Designing an antibody Fv against an Smr domain-containing protein

A glutamate on a strand of the target, an Smr domain-containing protein from Lentisphaerota, meets both chains of the starting antibody: its backbone pairs with the heavy chain (HC), and its side chain forms a salt bridge with the light chain (LC). All structures and binding effects described here are computed, not measured.

Target sequence: MSSKKNKKVMYHYDMELDLHGCNAEDAIVLLDRTILANENSSIMVIHGKGSGILRRAVRDFLKGNRFVRDVHYGEDINIIGADGITVVYTL

Starting Fv: VH: EVQLVQSGAEVKKPGSSVKVSCKASGGIFSLLLISWVRQAPGQGLEWMGGINLFTGKANYAQKFQGRVTITADESTSTAYMELSSLRSEDTAVYYCARKDIVSLSYFKSWGQGTLVTVSS VL: NFMLTQPHSVSESPGKTVTISCTRSSGSIDDLFLYWYQQRPGSAPTTVIYRFIFRPSGVPDRFSGSIDSSSNSASLTISGLKTEDEADYYCQSYDIDDGYLVFGGGTKLTVL

Backbone model:
């Protein structure tokens, strides 16, 4: 029996965007609106793991986005939700 | 703040259907997630299903699949839950609850509840 | 696909501290977000904790949440108990992949 050595971190974010159940097109519309409407903010984007289609669409949209300061993948920052989460910091 | 006001109490016969409404005021209706939760007398909370008002898509708990239909009408800012083939064990208070698609992800408001009594 | 198990009832005196547990039957408690609700008699539930540890605006800081991965459980702790805390308390988990909500069976808190 092994125990997980890394304690998961629970951050507070300014906004949470729940995209579960959305197809990629609807999800990107909501994500774009949310980024544009929330300057200088932290947004926890909940897209789930699933087949990876929604996750990839979200993460691809964020790459090079001129209104995005920074992006952190949930699996890289040891948070609950892990690779079902992407954190966005807006300009 | 979004406020949720539900339709009034109903008395129904076994085998019939009931449709409970949940009118939202304030906020942006198309950016809400609406869940339906029921509570039989003396019992706990039981999730029935919900609807994403941006996509228009509903999802249902497996127990209620085939008997429950959740819909919405944006022009009246009202969500609906219809439960068919009623039985006495469907006697319960039915709640709607909402969270915002964009905000903090918890149920910020609940309707006042609608008592549905199924009696012979 | 999983159940959340709570004690049926707990009781404690005013001014004391009570802890209500919520144990997940399969999978890890910290795989999904978990929430706590208070329901006073005759009223709709209200959220007292979201995402395991955070309080909505207006919820007193004597309400706190925690996780115990070793027992696969989450807990709601209420310190400085007041008679108005007498209510039913529910935990609820959220499956972010399929959008399903799972409620615990509820705990009746009596403040003696």
């Amino acid at each position: 029996m092994s125990s997980k050595k890394n304690k998961k971190v629970m951050y507070h974010y300014d906004m949470e965007l729940d995209l579960h159940g959305c197809n990629a097109e609807d999800a990107i519309v909501l994500l774009d609106r949310t980024i544009l409407a929330n300057e200088n903010s932290s947004i926890m984007v909940i897209h789930g793991k699933g087949s990876g289609i929604l996750r990839r669409a979200v993460r691809d949209f964020l790459k090079g986005n001129r209104f995005v300061r920074d992006v952190h993948y949930g699996e890289d920052i040891n948070i609950i939700g892990a690779d079902g989460i992407t954190v966005v910091y807006t300009l | 703040e979004v406020q949720l006001v539900q339709s009034g109490a109903e008395v129904k016969k076994p085998g019939s259907s009931v449709k409970v409404s949940c009118k939202a005021s304030g906020g942006i209706f198309s950016l809400l997630l609406i869940s339906w939760v029921r509570q039989a007398p003396g019992q706990g909370l039981e999730w029935m299903g919900g609807i994403n008002l941006f996509t228009g898509k509903a999802n249902y708990a497996q127990k209620f699949q085939g008997r429950v239909t959740i819909t919405a009408d944006e022009s009246t800012s009202t969500a609906y839950m219809e439960l068919s083939s009623l039985r006495s064990e469907d006697t319960a208070v039915y709640y709607c609850a909402r969270k915002d698609i964009v905000s903090l992800s918890y149920f910020k408001s609940w309707g006042q509840g609608t008592l549905v009594t199924v009696s012979s | 696909n999983f159940m959340l198990t709570q004690p049926h009832s707990v009781s404690e005196s005013p001014g004391k501290t009570v802890t209500i547990s919520c144990t997940r039957s399969s999978g890890s408690i910290d795989d999904l977000f978990l929430y706590w609700y208070q329901q006073r008699p005759g009223s709709a539930p209200t959220t007292v904790i979201y995402r395991f540890i955070f309080r909505p605006s207006g919820v007193p800081d004597r309400f706190s949440g925690s996780i115990d991965s070793s027992s696969n459980s989450a807990s709601l702790t209420i310190s400085g108990l007041k008679t108005e805390d007498e209510a039913d308390y529910y935990c609820q988990s959220y499956d972010i992949d399929d959008g399903y909500l799972v409620f615990g069976g509820g705990t009746k808190l009596t403040v003696l």

Numbering is sequential along each chain rather than by an antibody scheme. Binder residues are marked HC or LC, and all others belong to the target. Each step is compared with the baseline, the best design so far, and its replacements carry forward only if it improves on that design.

1. Does LC Asp30Phe improve complementarity with the target? Yes, predicted binding improves, and this becomes the baseline. The CDR-L1 residue gives up its salt bridge to Lys8 but still lies against Lys8 and Ile80. The larger side chain may cover their nonpolar parts well enough to repay the lost charge pair.

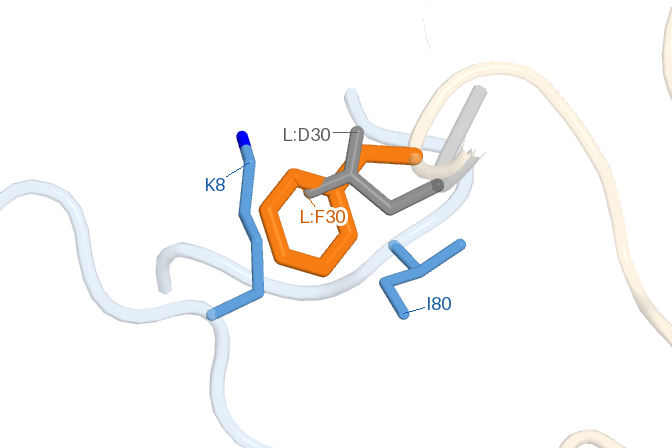
LC Asp30Phe beside target Lys8 and Ile80, with the old side chain gray, the new one orange and target residues blue. The close-ups each come from a single predicted structure, whose polar contacts are dashed; some don't hold up in repeat predictions, and the text doesn't count them.

2. Do HC Leu31Phe, HC Thr55Tyr and HC Val102Met raise, lower or preserve binding? They lower it in the prediction, so the baseline stays. In CDR-H2, HC Tyr55 keeps Cys22 but trades Asp26 for Gly21. In CDR-H3, the contact at HC 102 moves from Leu17 to Leu30, while HC Phe31 only grazes Arg33. Leaving Asp26 may matter, but no replacement is isolated.

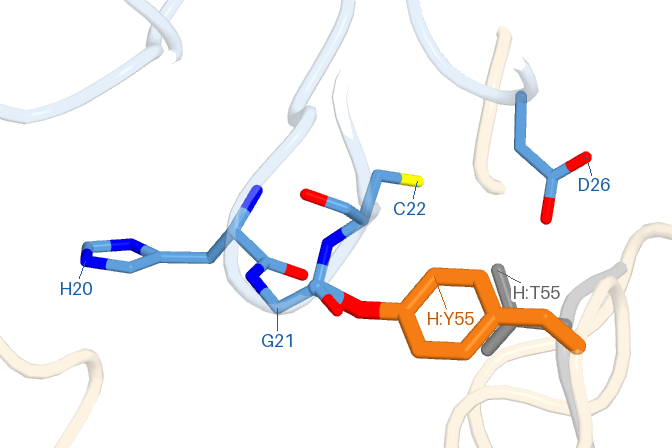
HC Thr55Tyr with target His20, Gly21, Cys22 and Asp26.

3. Any binding penalty from HC Thr55Phe, HC Leu104Arg and LC Asp97Tyr? Yes, a large predicted penalty, and they are dropped. In CDR-L3, LC Tyr97 gains a hydrogen bond to Asp83 but loses those to His20 and the Lys49 backbone. HC Arg104 leaves Glu16, and although HC Phe55 adds Ala27, neighboring HC Phe54 loses Asp26. The added aromatic surface apparently cannot make up for the disturbed contacts.

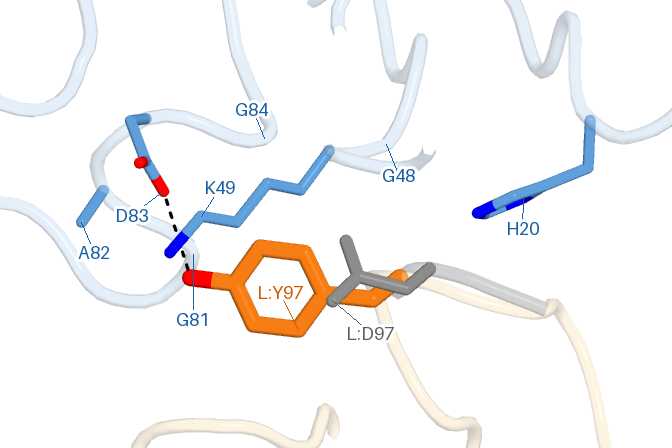
LC Asp97Tyr with target His20, Gly48, Lys49, Asp83 and Gly84.

4. Do LC Phe30Tyr, LC Phe52Trp and LC Tyr94Asn improve the fit? No, predicted binding worsens greatly, and the baseline holds. The old residues cover Lys8, Met10 and Ile80 and hydrogen-bond to Asp18. The variant cannot be placed reliably on the target, so there are no new contacts to explain the loss.

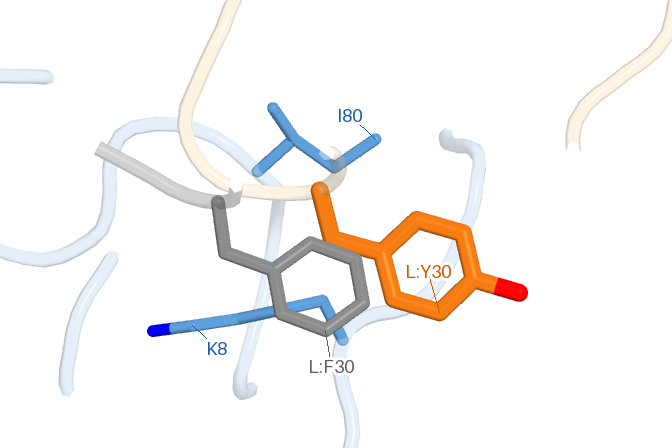
LC Phe30Tyr with target Lys8 and Ile80.

5. Is binding raised, lowered or preserved by HC Val102Ser, LC Phe33Trp and LC Asp98Gln? It is predicted to fall sharply, and the set is discarded. LC Phe33 rests on Met44, Ile46 and Ile80, whereas tryptophan keeps Ile80 and turns toward Val9, Tyr13 and Glu16. HC Ser102 loses Leu17, LC Gln98 stays peripheral, and the whole antibody shifts. An oversized ring or the loss of a nonpolar CDR-H3 side chain could be responsible.

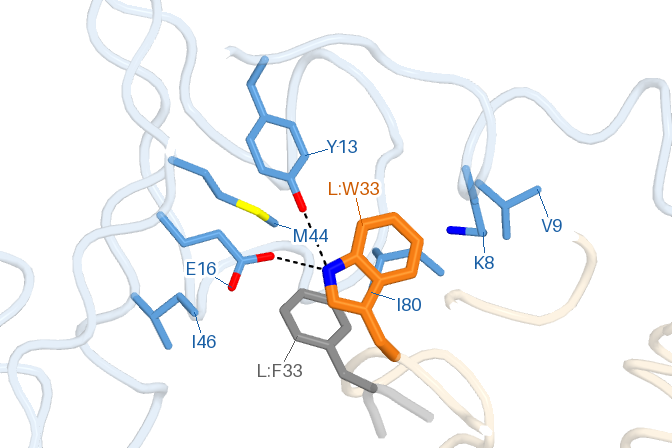
LC Phe33Trp with target Val9, Tyr13, Glu16, Met44, Ile46 and Ile80.

6. Any penalty from LC Arg51Gly, LC Phe52Leu and LC Gly99Tyr? Yes, a large one in the model, so none is kept. Glycine at LC 51 strips CDR-L2 of its salt bridge to Glu16, its hydrogen bond to the Tyr11 backbone and its contact with Met44. LC Leu52 retains Met10 but not Ile80. These losses plausibly outweigh the new packing of LC Tyr99 against Asp18 and His20.

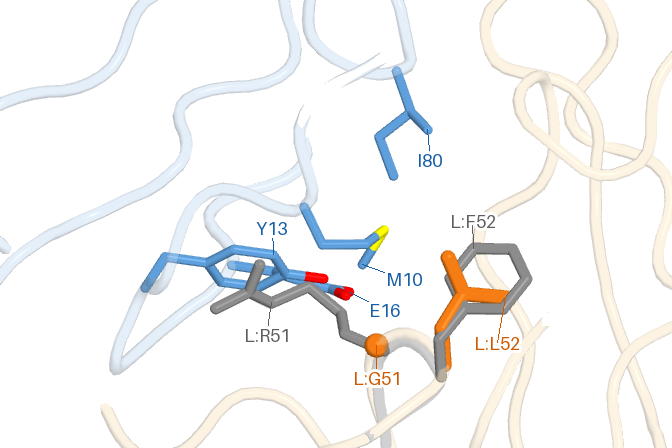
LC Arg51Gly and LC Phe52Leu near target Met10, Tyr13, Glu16 and Ile80, with the old binder laid onto the new pose.

7. Do HC Ile101Trp, HC Leu104Asp and LC Phe54Val improve complementarity? No, computed binding is far worse, and the baseline stands. In the baseline, HC Ile101 pairs backbones with Asp18, HC Leu104 touches Glu16, and LC Phe54 covers Met10 through His12. Added bulk at the paired strand, or an acid beside Glu16, could be disruptive, but the variant gives no trustworthy structure to check.

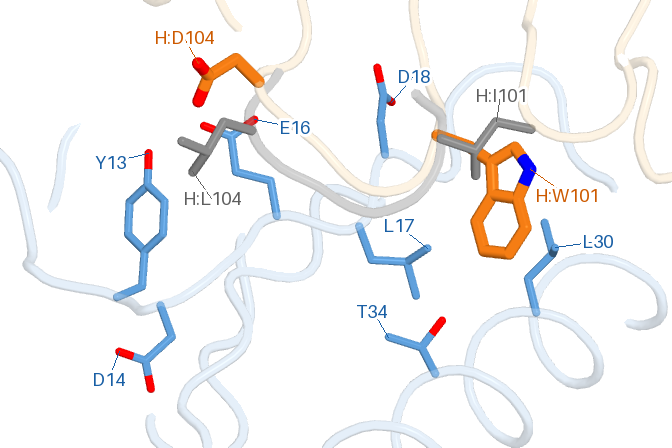
HC Ile101Trp and HC Leu104Asp with target Asp14, Glu16, Leu17, Asp18 and Leu30.

8. Does HC Ser103Gly raise, lower or preserve binding? It raises predicted binding and joins the baseline. This CDR-H3 position keeps its backbone-to-backbone hydrogen bond with Glu16. Elsewhere, LC Phe33 gains Ile85 and HC Leu104 eases off Glu16. Since the bond needs no side chain, glycine may help by letting the loop settle more comfortably along the strand.

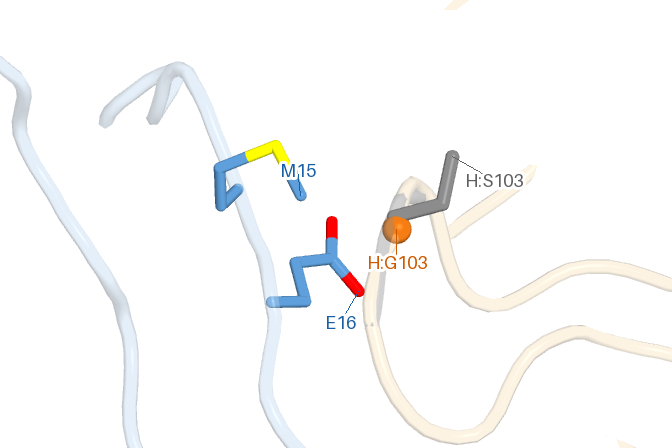
HC Ser103Gly with target Met15 and Glu16.

9. Any penalty from HC Phe54Val, LC Leu32Met and LC Tyr94Arg? Yes, a penalty is predicted, and they are set aside. The ring of HC Phe54 lies on Asp26 and Leu30 of the target helix, which valine scarcely reaches. LC Arg94 forms a salt bridge with Asp18 in place of tyrosine's hydrogen bond and packing, and LC Met32 remains marginal. The uncovered helix is a likely cost.

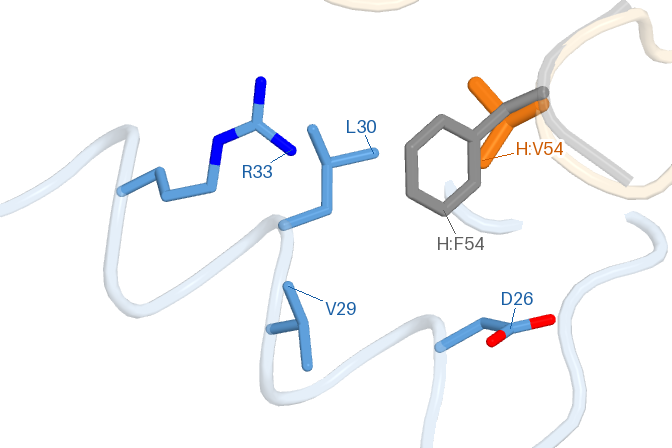
HC Phe54Val with target Asp26, Val29, Leu30 and Arg33.

10. Does HC Leu104Arg alone improve the fit? No, predicted binding is about the same, so leucine stays. Leucine only skims the target here, while arginine hydrogen-bonds to His12 and the backbones of Tyr13 and Asp14. The cost of ordering and desolvating a long, charged side chain may cancel what those bonds provide.

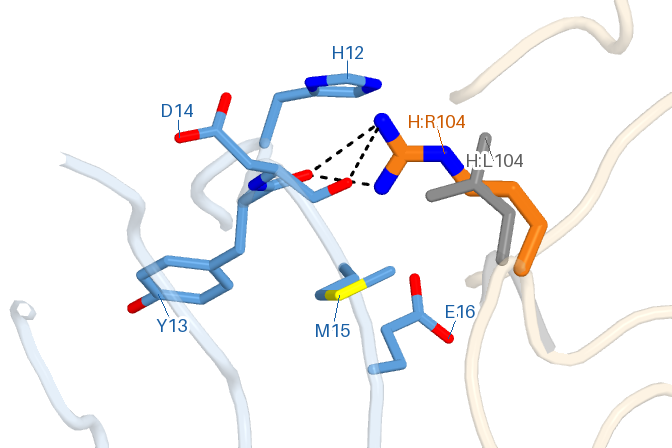
HC Leu104Arg with target His12 through Glu16.

11. Does LC Arg51Phe strengthen, weaken or preserve binding? It greatly weakens modelled binding, and arginine is retained. The ring finds Met10, Tyr13, Met44 and Ile80 but cannot supply the Glu16 salt bridge or the bond to the Tyr11 backbone. Nearby, LC Phe52 loses Met10. This lone replacement suggests that arginine's polar contacts are worth more here than extra nonpolar surface, consistent with step 6.

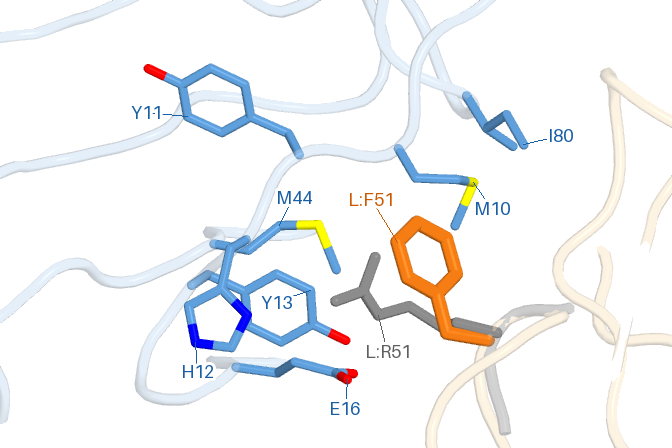
LC Arg51Phe with target Met10, Tyr11, Tyr13, Glu16, Met44 and Ile80.

12. Any penalty from HC Gly103Lys? Yes, the prediction shows a penalty, and glycine remains. The backbone bond to Glu16 survives, so the contacts do not explain the result. With glycine favored over both serine and lysine, the position may need backbone freedom more than any side chain.

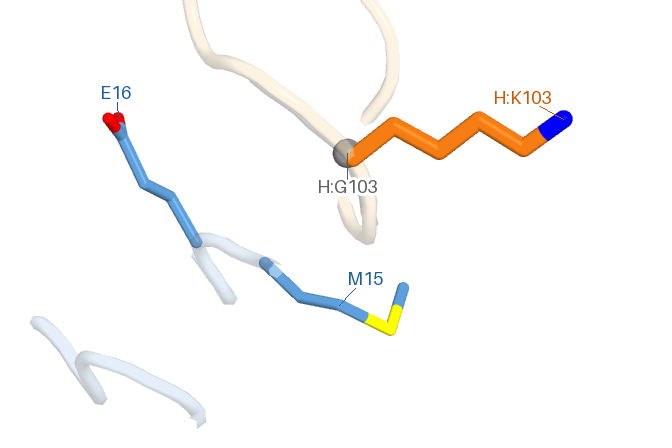
HC Gly103Lys with target Met15 and Glu16.

13. Do HC Thr55Lys, LC Phe30Met and LC Asp98Ser improve complementarity? No, binding is expected to be far worse, and the baseline is unchanged. HC Lys55 forms no salt bridge with Asp26, instead leaving it and Cys22 for Gly21. LC Ser98 loses a backbone hydrogen bond to His20, while LC Met30 keeps Lys8 and Ile80. The losses at HC 55 and LC 98 are the visible suspects.

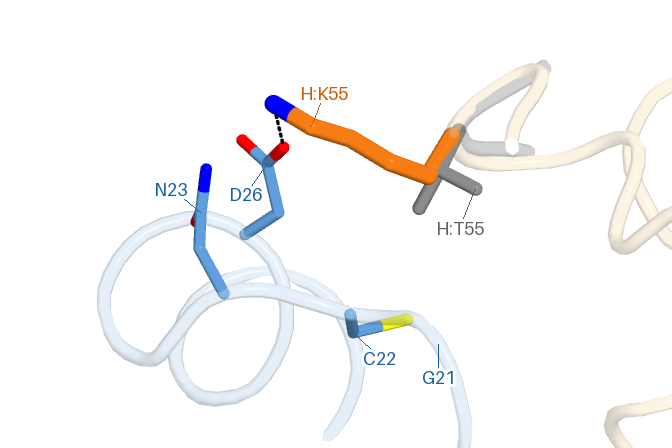
HC Thr55Lys with target Gly21, Cys22, Asn23 and Asp26.

14. Do HC Val102Ile, LC Phe30Glu and LC Tyr94Thr raise, lower or preserve binding? They raise it in the model, and all enter the baseline. HC Ile102 keeps Thr34 with a slightly larger side chain, and LC Glu30 still reaches Lys8 and Ile80, so that position seems not to require a ring. LC Thr94 lets go of Asp18, the backbone bond to His20 passes from LC Asp98 to LC Ile96, and HC Leu104 regains Glu16. The gain cannot be assigned to any one replacement.

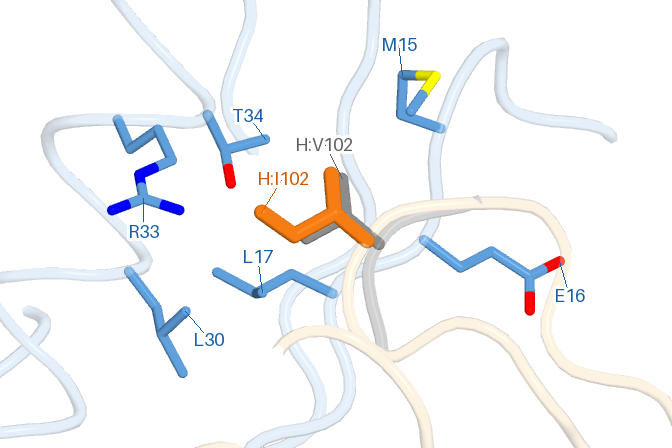
HC Val102Ile with target Leu17, Leu30, Arg33 and Thr34.

15. Any penalty from HC Leu31Val, HC Phe54His and LC Leu32Gln? Yes, a large computed penalty, so they are dropped. HC His54 keeps Leu30 but loses Asp26 and Val29, and CDR-H3 lets go of Leu30 and Thr34. The other replaced positions have little contact before or after. A smaller, more polar ring probably covers the helix less well.

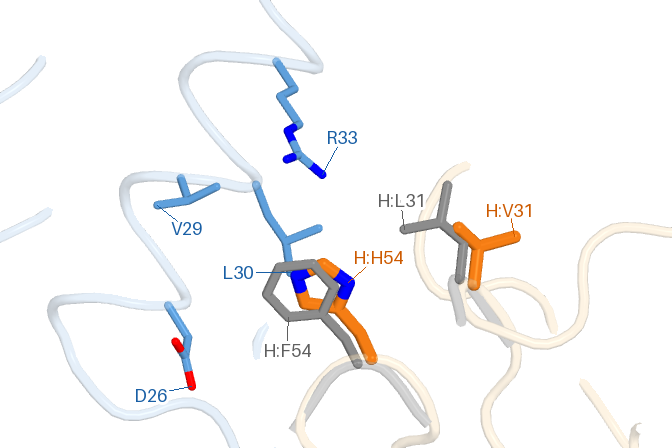
HC Phe54His and HC Leu31Val with target Asp26, Val29, Leu30 and Arg33.

16. Do HC Leu104Arg, LC Asp98Thr and LC Leu101Ile improve the fit? Yes, predicted binding improves, giving a new baseline. HC Arg104 repeats the hydrogen bonds of step 10 and now adds a salt bridge to Glu16. LC Thr98 and LC Ile101 make little or no contact, but HC Ser105 gains a hydrogen bond to Asp18, and the LC Gly99 backbone gains one to His20. Since arginine alone is neutral in step 10, the benefit may depend on its companions or on the changed baseline.

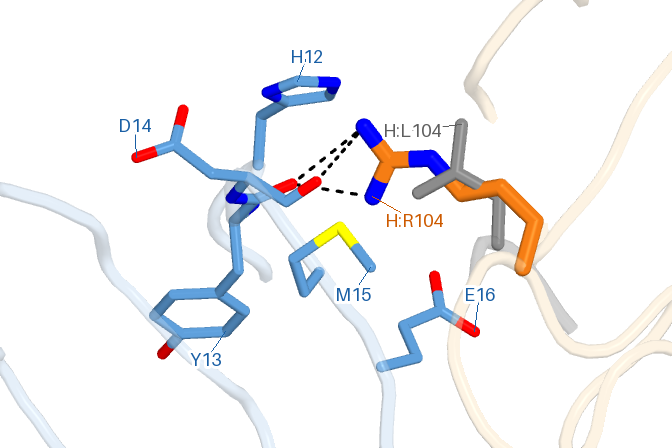
HC Leu104Arg with target His12, Tyr13, Asp14 and Glu16.

17. Is binding raised, lowered or preserved by HC Arg104Ile, LC Glu30Asp and LC Thr98Ser? It is roughly preserved in the prediction, and the baseline stays. HC Ile104 exchanges arginine's polar network for packing against Met15 and Glu16. The shorter LC Asp30 only brushes Lys8, and LC Ser98 remains at the fringe. Nonpolar contact may be able to stand in for hydrogen bonds at HC 104.

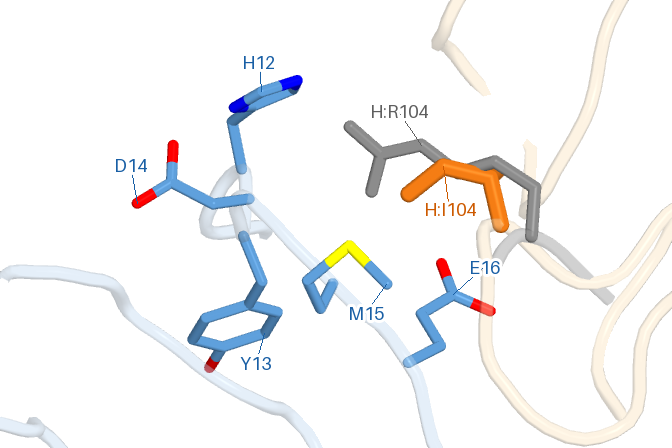
HC Arg104Ile with target His12 through Glu16.

18. Any penalty from HC Phe54Ile, LC Leu32Val and LC Ile53Leu? Yes, a large one is predicted, and none carries forward. HC Ile54 keeps Asp26 and Leu30 but misses Val29, while HC Thr55, HC Ile101 and HC Ile102 also lose their helix contacts. The LC replacements touch the same residues as before. As in steps 9 and 15, losing phenylalanine's broad face is a plausible cause, though it is never tested alone.

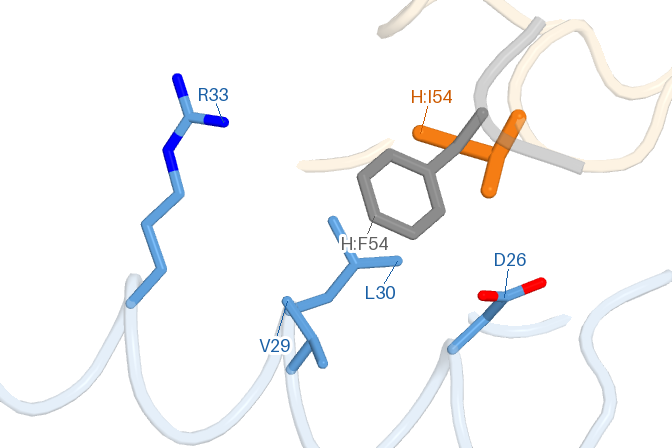
HC Phe54Ile with target Asp26, Val29, Leu30 and Arg33.

The best design is the one from step 16, which is predicted to bind far better than the start. Its net replacements are HC Val102Ile, HC Ser103Gly, HC Leu104Arg, LC Asp30Glu, LC Tyr94Thr, LC Asp98Thr and LC Leu101Ile.

Final Fv: VH: EVQLVQSGAEVKKPGSSVKVSCKASGGIFSLLLISWVRQAPGQGLEWMGGINLFTGKANYAQKFQGRVTITADESTSTAYMELSSLRSEDTAVYYCARKDIIGRSYFKSWGQGTLVTVSS VL: NFMLTQPHSVSESPGKTVTISCTRSSGSIEDLFLYWYQQRPGSAPTTVIYRFIFRPSGVPDRFSGSIDSSSNSASLTISGLKTEDEADYYCQSTDIDTGYIVFGGGTKLTVL

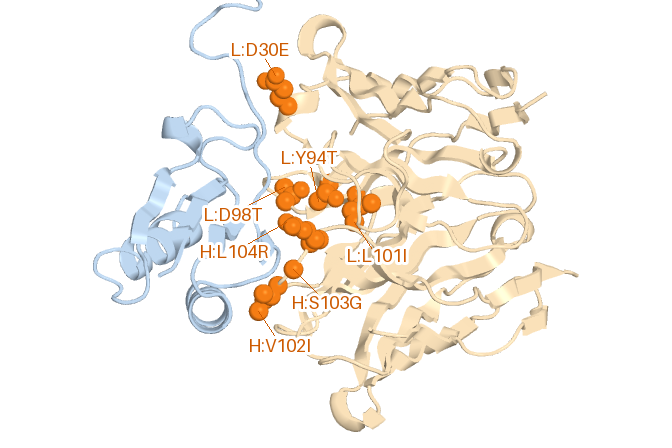
The final complex, with the target pale blue, the binder pale orange and side chains that differ from the start as orange spheres.

The predictions favor a binder that lays CDR-H3 along the target strand, with backbone bonds from HC 101 to Asp18 and from HC 103 to Glu16. Single replacements give the clearest support to glycine at HC 103 and to arginine at LC 51, which pairs with the charge of Glu16.

On the weaker evidence of grouped replacements, they favor phenylalanine at HC 54 over Asp26, Val29 and Leu30, a compact threonine at HC 55, and branched nonpolar residues at HC 101 and HC 102. Phenylalanines at LC 33, LC 52 and LC 54 suit the largely nonpolar surface around Met10, Tyr11, Met44 and Ile80, and CDR-L3 does well holding His20 by its backbone and Lys49 through LC Asp97. There is more latitude at HC 104, which accepts arginine, leucine or isoleucine, and at LC 30, where phenylalanine and glutamate both feature in improvements.

The predictions argue against removing the LC 51 arginine, adding a side chain at HC 103, giving up the HC 54 phenylalanine, or enlarging HC 55, HC 101 or LC 33, even where the replacement finds new contacts of its own.